Biochemist: The target is the CRISPR-associated endonuclease Cas2 from Frankiaceae: MTEPDGRFLVSFDVSSDRRRRKVATALERHGPKVLRSVYDLDLSVGRLDRLAARLTGLVEPDDHIVIVPYCPRCRQ

The starting antibody Fv, numbered sequentially along each chain, is: VH: QVQLKQSDAELVKPGASVKISCKASGYSLTNYFTHWVKQKPEQGLDWIGYIRPLDDHIKYNEKFKDKVTLTADKSSSTASMHLNSLTSEDSAVYFCKRDSVIFIYWGQGTTLTVSS VL: DILMTQSHKFMSTSVGDRVSITCKASQDIRTQVAWYQQKPGRSPKVLIYSASIRYTGVPDRFTGSGSGTDFTLTISNVQSEDLTDYFCQQSYRAQQTFGVGTKLELK

Predicted complex (target, then binder):
């Protein structure tokens, strides 16, 4: 399987320490923490889709997740 | 390719029941929330509810709680919405959709016409 | 419920113009807003999510802005294919709610 990897910034605002740790654990498998509650991920779009679904299932109302696709070499 | 294929348009009589289906391809429906939305002509959209088949995580808009039952069949990768006791107010286009943060996919819509 | 209000049901414009469509939330929803385009008989197409991030494949002429309660979809250099319906959606709460839409028409 060979979909090319993309780059994504994932930011989250999760009110529960327990849920926040679960979100962080899931994200750190795919890239480093670059700011508090922000991870820089390197993975295929298909794997990101599955990760996003998992994250949606880990959070509650009032928790929020933002995913921003970016090009490391491009100005956006 | 992620696609949501909905069942064909329905013309039904008041008082009847109907099932609208939404077949997922290109992914396993099990781990995802499938949402349902109602759109009447010249009116806004109403969120009906969602289901995640993995753990039967279901939520309904209170407006539809007594009208709608959401189900899913993991083996056929199909989510379904059952509407009961149909009236002309139920005539609308119904959409299924899948939301996972930046991954947003809509079915093509199913037109339901309730006619006396 | 979080009410999403689009103050203009219709807006007139010309090809090449710049138009801004607004949406106001009844409470602070941070940036949890999406914008959709919908052509007659078709399903909605997402243009913008998280208030300002363009969905994959959406032309640069579509931009989103705002946070809190006031959100704007701006279409620069309007094209003839853009003369259709636009609505906002909040996802701040699990119970999603939608603006009633703004129809963009040829002047």
């Amino acid at each position: 399987m060979t979909e090319p990897d993309g780059r994504f910034l994932v930011s989250f605002d999760v009110s529960s320490d327990r849920r926040r740790r679960k979100v962080a654990t899931a994200l750190e498998r795919h890239g480093p923490k670059v700011l508090r509650s922000v991870y820089d991920l390197d993975l295929s779009v298909g794997r990101l889709d599955r990760l996003a679904a998992r994250l949606t299932g880990l959070v509650e109302p009032d928790d929020h997740i933002v995913i921003v696709p970016y090009c490391p070499r491009c100005r956006q | 390719q992620v696609q949501l294929k909905q069942s064909d348009a329905e013309l039904v009589k008041p008082g009847a029941s109907v099932k609208i289906s939404c077949k997922a391809s290109g992914y396993s429906l099990t781990n995802y929330f499938t949402h349902w939305v109602k759109q009447k002509p010249e009116q806004g959209l109403d969120w009906i509810g969602y289901i995640r088949p993995l753990d039967d995580h279901i939520k309904y808009n209170e407006k539809f709680k007594d009208k709608v039952t959401l189900t899913a069949d993991k083996s056929s990768s199909t989510a379904s919405m059952h509407l009961n006791s149909l009236t002309s107010e139920d005539s609308a286009v119904y959409f299924c959709k899948r939301d996972s943060v930046i991954f947003i996919y809509w079915g093509q819509g199913t037109t339901l016409t309730v006619s006396s | 419920d979080i009410l999403m209000t689009q103050s203009h049901k219709f807006m007139s414009t010309s090809v090449g113009d710049r138009v801004s469509i607004t949406c106001k939330a009844s409470q602070d929803i941070r940036t949890q807003v999406a914008w959709y385009q919908q052509k007659p008989g078709r399903s909605p197409k997402v243009l913008i999510y998280s208030a300002s991030i363009r969905y994959t494949g959406v032309p640069d002429r579509f931009t989103g802005s705002g946070s809190g309660t006031d959100f704007t979809l701006t279409i620069s250099n309007v094209q003839s294919e853009d003369l259709t319906d636009y609505f906002c959606q909040q996802s701040y709460r699990a119970q999603q709610t939608f603006g009633v839409g703004t129809k963009l028409e040829l002047k």

Structural biologist: All structures and effects here come from computation, not experiment.

Biochemist: With H: and L: marking the antibody's heavy and light chains, and target residues unprefixed, does H:R98Q + H:Y105E + L:R30G + L:R93N retain, exceed or fall short of the starting design's predicted binding?

Structural biologist: It falls short. Three arginines that form salt bridges are removed: H:R98 with D49, L:R30 with D13 and L:R93 with D62. A glutamate also arrives near D49. The variant cannot be placed reliably, but a poorer charge match is plausible. The start remains the incumbent, our best design so far.

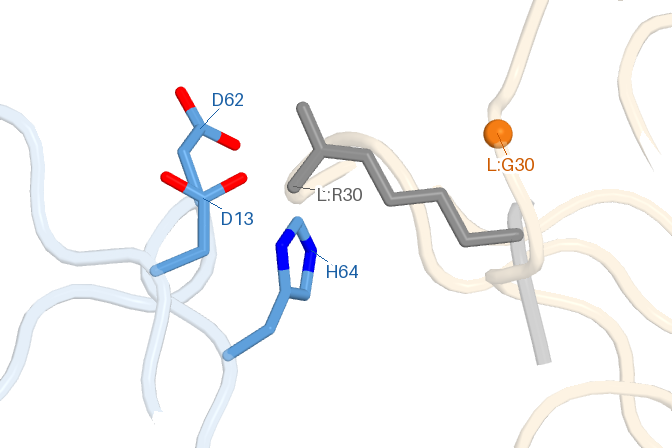
L:R30G beside D13, D62 and H64, with the old side chain gray, the new one orange and target residues blue. Throughout, dashed lines are the polar contacts of just the one model drawn; the description keeps to bonds found in a majority of the models.

Biochemist: Is L:R30L + L:Y49T + L:I53M + L:Y92F harmful or helpful to the complex?

Structural biologist: Very harmful, as modelled, and no trustworthy pose emerges. Leucine cannot replace the L:R30 salt bridge, and threonine may be too short to reach the I67 backbone, where framework residue L:Y49 hydrogen-bonds.

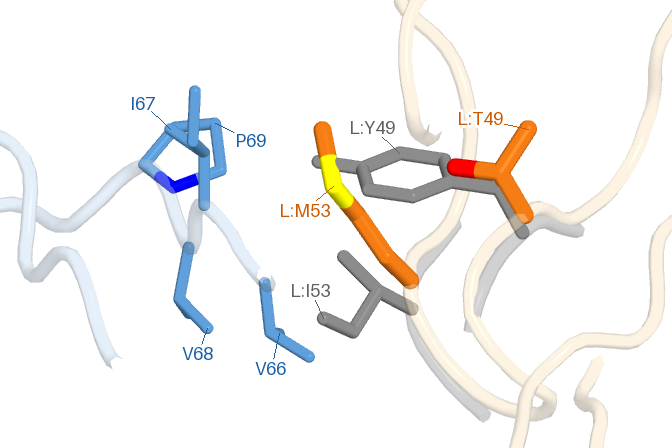
L:I53M + L:Y49T laid onto the incumbent's pose, near V66, I67, V68 and P69.

Biochemist: Judge H:F33L + H:R98T + H:S100T: does binding drop?

Structural biologist: Yes, predicted binding drops sharply. In the incumbent, H:F33 rests on T56, H:R98 pairs with D49 and H:S100 meets A52, all along a target helix. The new geometry is uncertain, but losing the charge beside D49 may contribute.

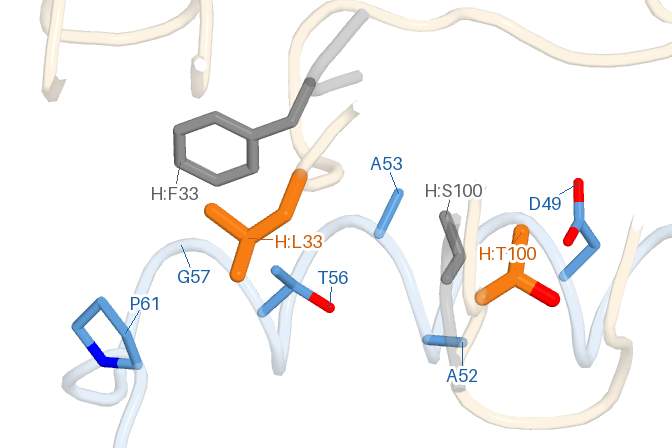
H:S100T + H:F33L with D49, A52, A53 and T56.

Biochemist: Should H:V101I + H:I102L + H:F103N keep, gain or lose binding?

Structural biologist: It is likely to lose binding. In CDR-H3, the H:F103 ring covers V45, L48, D49 and A52, whereas asparagine only grazes D49. H:I101 and H:L102 pick up helix contacts, but the pose shifts and the H:R98 salt bridge breaks.

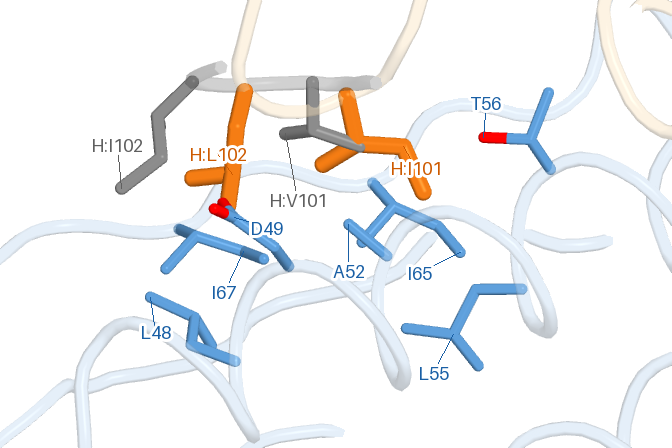
H:V101I + H:I102L among L48, A52, L55, I65 and I67.

Biochemist: True or false: H:V101I + H:F103M + L:Y49R + L:R93K would boost affinity.

Structural biologist: False; predicted affinity stays about level, so the incumbent stands. H:I101 keeps valine's contacts with A52, I65 and I67, and L:R49 preserves the bond to the I67 backbone. H:M103 contacts only D49, and L:K93 gives up the D62 salt bridge. New packing of H:I102 against L48 and L:I53 against P69 may compensate.

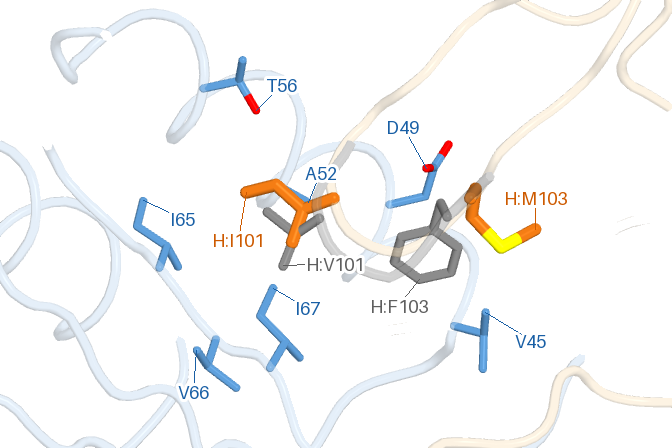
H:V101I + H:F103M with V45, D49, A52, I65 and I67.

Biochemist: Is the effect of H:Y32W + H:R52L + H:F103L + L:R93Q positive, negative or null?

Structural biologist: Strongly negative for computed affinity, with no dependable pose. Tryptophan might crowd the spot H:Y32 occupies against D49 and A53, leucine may cover less than H:F103, and glutamine lacks the charge to pair with D62. Their shares cannot be separated.

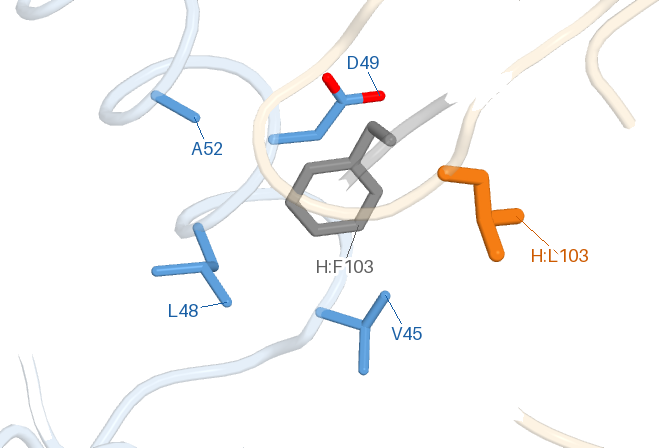
H:F103L laid onto the incumbent's pose, beside V45, L48, D49 and A52.

Biochemist: Does L:S50T + L:I53F match, exceed or trail the incumbent?

Structural biologist: It roughly matches its predicted binding and is not adopted. In CDR-L2, L:T50 skims V66 as serine does, and L:F53 takes over isoleucine's contact with V68. L:Y49 gains P69, perhaps offsetting the packing that L:R30 and L:Q32 lose at H64.

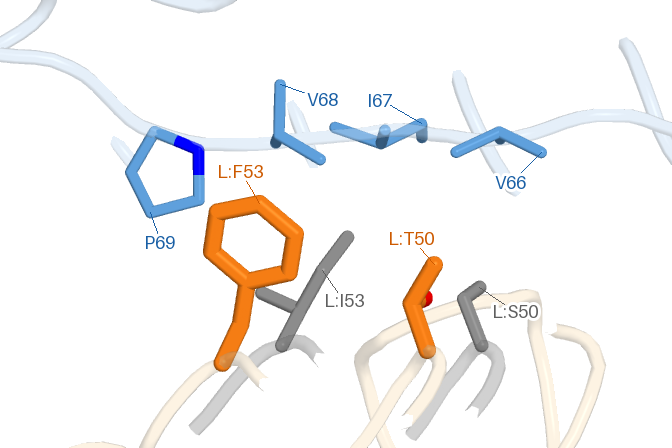
L:I53F + L:S50T along V66, I67, V68 and P69.

Biochemist: Would H:N31D + H:F103G + L:Y92P help or harm?

Structural biologist: It is predicted to do great harm. Without a reliable structure I can only infer why: glycine removes the ring covering V45 and L48, while proline removes the one against H64 and may distort CDR-L3.

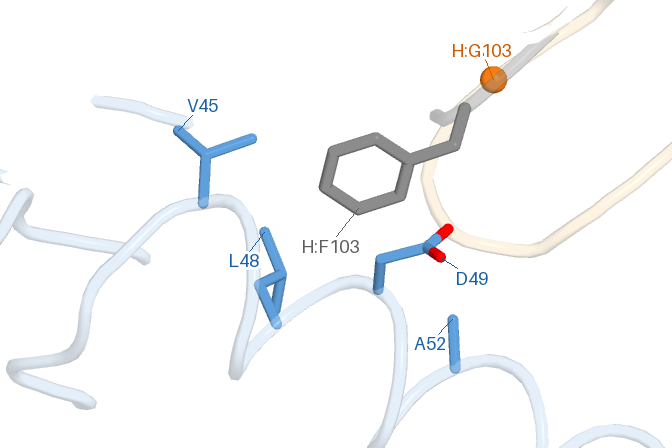
H:F103G facing V45, L48, D49 and A52.

Biochemist: Does binding drop with H:S100N + L:R30S + L:R93K?

Structural biologist: No, predicted binding climbs, and this becomes the incumbent. H:S100 simply sits against A52. Asparagine's longer amide side chain hydrogen-bonds to D49 and to the backbones of D49 and A53, while packing against A52 and A53. The L:Y92 backbone also bonds to H64. These gains probably outweigh losing the D13 and D62 salt bridges and the H:F33 contact with T56.

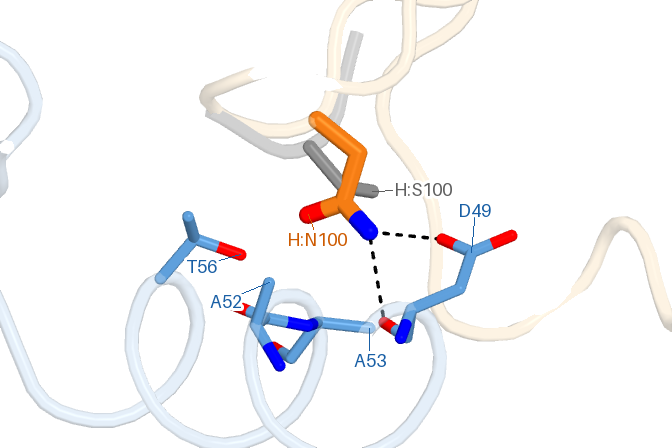
H:S100N beside D49, A52, A53 and T56.

Biochemist: Is H:F103L + L:I53L expected to keep, gain or lose binding?

Structural biologist: It is likely to lose a great deal. L:L53 still meets V68, but H:L103 lets go of V45 and L48. Although H:I102 picks up L48, H:N100 loses its A53 bond and H:V101 leaves A52 and I65. That suggests leucine seats CDR-H3 less well.

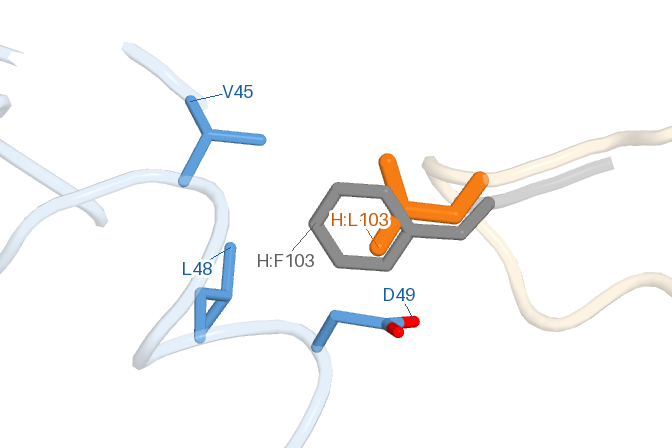
H:F103L with V45, L48 and D49.

Biochemist: True or false: H:F33H + H:D99E + L:Q32M + L:I53Y would raise affinity.

Structural biologist: True, computed affinity goes up, and all four mutations carry forward. L:M32 keeps the contact with H64, L:Y53 keeps V68, and L:Y49 gains P69. H:H33 only brushes T56, and neither H:D99 nor H:E99 holds a target contact. Better light-chain packing along the target's strand is plausible, though no mutation is isolated.

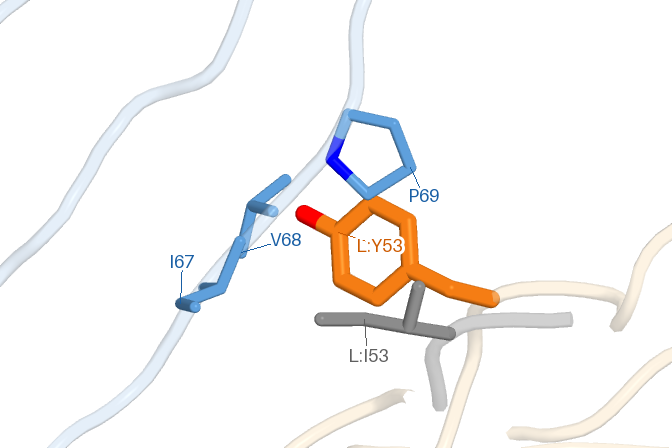
L:I53Y next to I67, V68 and P69.

Biochemist: Is H:D55Y + L:S30R positive, negative or null for affinity?

Structural biologist: Positive in the prediction, so both join the incumbent. Restoring L:R30 in CDR-L1 recovers the D13 salt bridge, a likely contributor. Neither H:D55 nor H:Y55 steadily engages the target, though an indirect effect is possible. H:H33 now settles against T56, and H:R52 trades a bond to the T56 backbone for packing against G57.

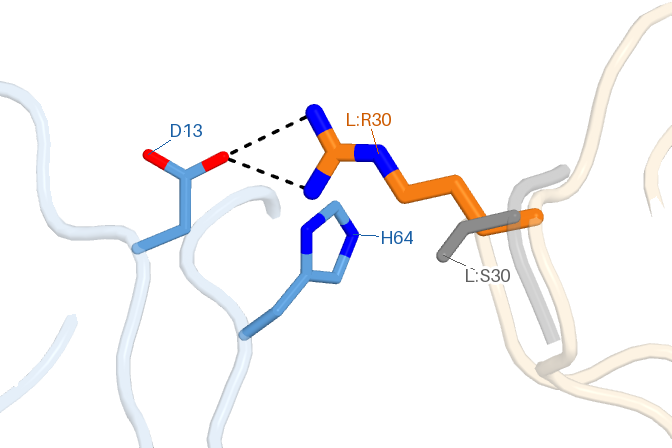
L:S30R with D13 and H64.

Biochemist: Does H:Y32L + H:Y50K retain, exceed or fall short of the incumbent's binding?

Structural biologist: It is predicted to fall far short, and its placement is unresolved. The H:Y32 ring in CDR-H1 lies across D49 and A53, while H:Y50 hardly reaches P61. Leucine may cover the helix poorly, or lysine may unsettle CDR-H2.

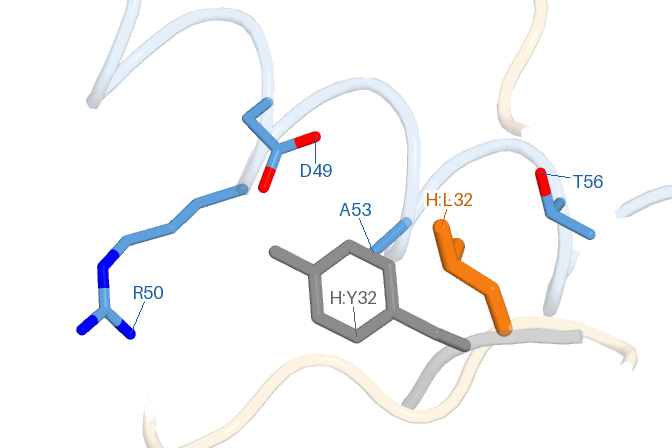
H:Y32L near D49, R50, A53 and T56.

Biochemist: Is reverting with H:N100S + L:M32Q + L:Y53I helpful or harmful?

Structural biologist: Harmful to modelled binding. Serine keeps A52 but loses asparagine's hydrogen bonds, and a new bond from H:Y32 to D49 apparently cannot make up for them. The reverted light-chain residues still meet H64 and V68, but L:Y49 leaves P69, so they may share the cost.

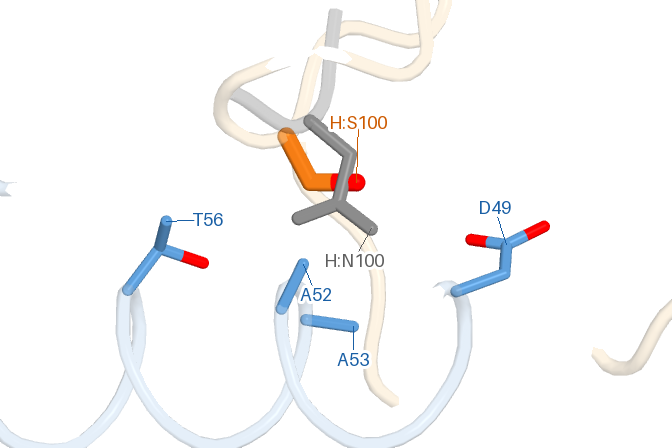
H:N100S against D49, A52, A53 and T56.

Biochemist: Judge H:N100S + L:M32Q + L:K93R: does binding fall?

Structural biologist: Yes, it is predicted to fall. The asparagine bonds vanish again, L:Q32 only skims H64, and L:R93 does not recover its D62 salt bridge. L:Y53 stays in this round, so a decline does not require its loss.

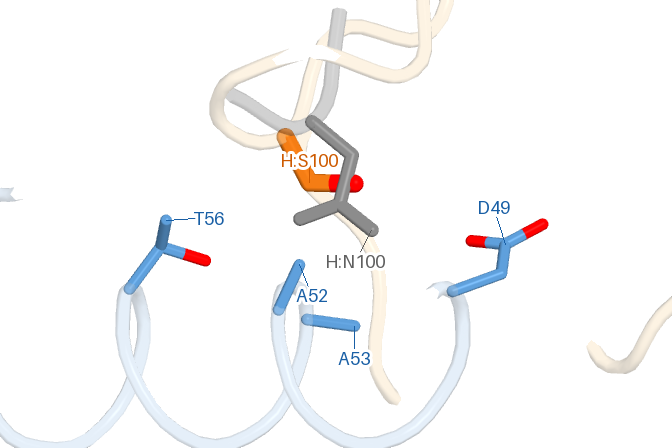
H:N100S with D49, A52, A53 and T56.

Biochemist: Would you expect H:N31L + H:N100Y to keep, gain or lose binding?

Structural biologist: It is likely to lose heavily. H:L31 stays peripheral, like the asparagine it replaces. H:Y100 reaches A52, T56 and I65 but makes none of the H:N100 hydrogen bonds, suggesting that bulk is a poor substitute for them.

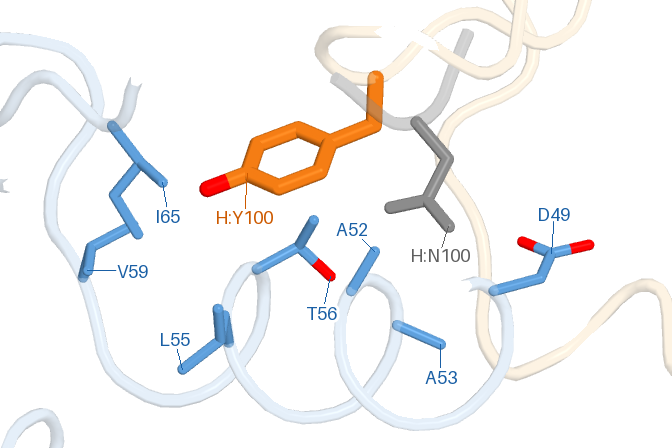
H:N100Y among D49, A52, A53, T56 and I65.

Biochemist: True or false: H:N100F + H:F103V would improve affinity.

Structural biologist: False; computed affinity goes down steeply, with no convincing pose. Phenylalanine cannot make the amide's hydrogen bonds, and valine is probably too short to span V45 and L48.

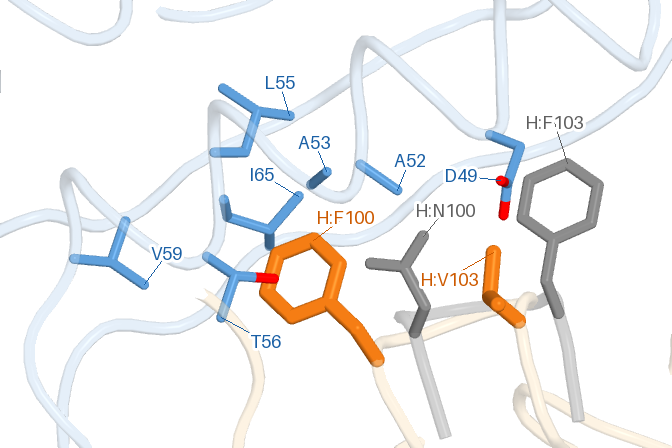
H:N100F + H:F103V near D49, A52, A53 and I65.

Biochemist: Is the effect of H:N31S + H:R98N + H:F103I + L:Y49A positive, negative or null?

Structural biologist: Strongly negative in the prediction. It removes the charge paired with D49, the ring over V45 and L48, and the ring against P69. Any of these could matter, and the modelled complex is too uncertain to say which.

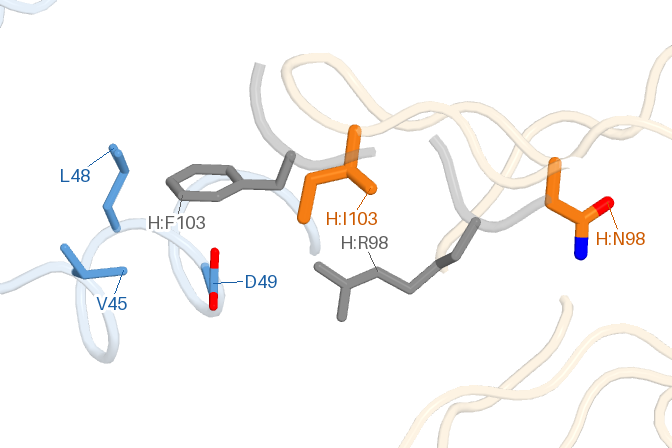
H:F103I + H:R98N beside V45, L48 and D49.

Biochemist: Which design comes out best overall?

Structural biologist: The incumbent from the H:D55Y + L:S30R round. It has a confidently modelled interface and is predicted to bind far better than the start, from which it differs by H:F33H + H:D55Y + H:D99E + H:S100N + L:Q32M + L:I53Y + L:R93K.

Its sequence is: VH: QVQLKQSDAELVKPGASVKISCKASGYSLTNYHTHWVKQKPEQGLDWIGYIRPLYDHIKYNEKFKDKVTLTADKSSSTASMHLNSLTSEDSAVYFCKRENVIFIYWGQGTTLTVSS VL: DILMTQSHKFMSTSVGDRVSITCKASQDIRTMVAWYQQKPGRSPKVLIYSASYRYTGVPDRFTGSGSGTDFTLTISNVQSEDLTDYFCQQSYKAQQTFGVGTKLELK

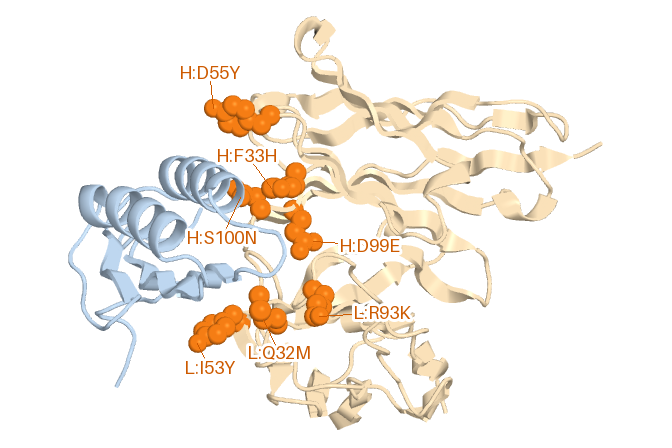
The whole final complex, with the target pale blue, the binder pale orange and side chains that differ from the start as orange spheres.

Biochemist: What does this target want from a binder?

Structural biologist: Along the helix, the predictions favor polar partners for D49 flanked by rings: a positive charge at H:R98, a hydrogen-bonding amide at H:N100, and aromatics at H:Y32 and H:F103. Along the strand, they favor aliphatic H:V101 and H:I102 over I65 and I67, with sizeable packing side chains from the light chain: L:M32 and L:Y92 at H64, L:Y53 at V68 and L:Y49 at P69. L:R30 suits the acidic D13, whereas the D62 salt bridge appears dispensable.

They argue against serine or aromatics in place of H:N100, neutralizing H:R98, shrinking L:Y49 and replacing H:Y32. Among replacements for H:F103, only methionine appears in a variant that holds level. Because the mutations come in groups, each of these single-position preferences remains an inference.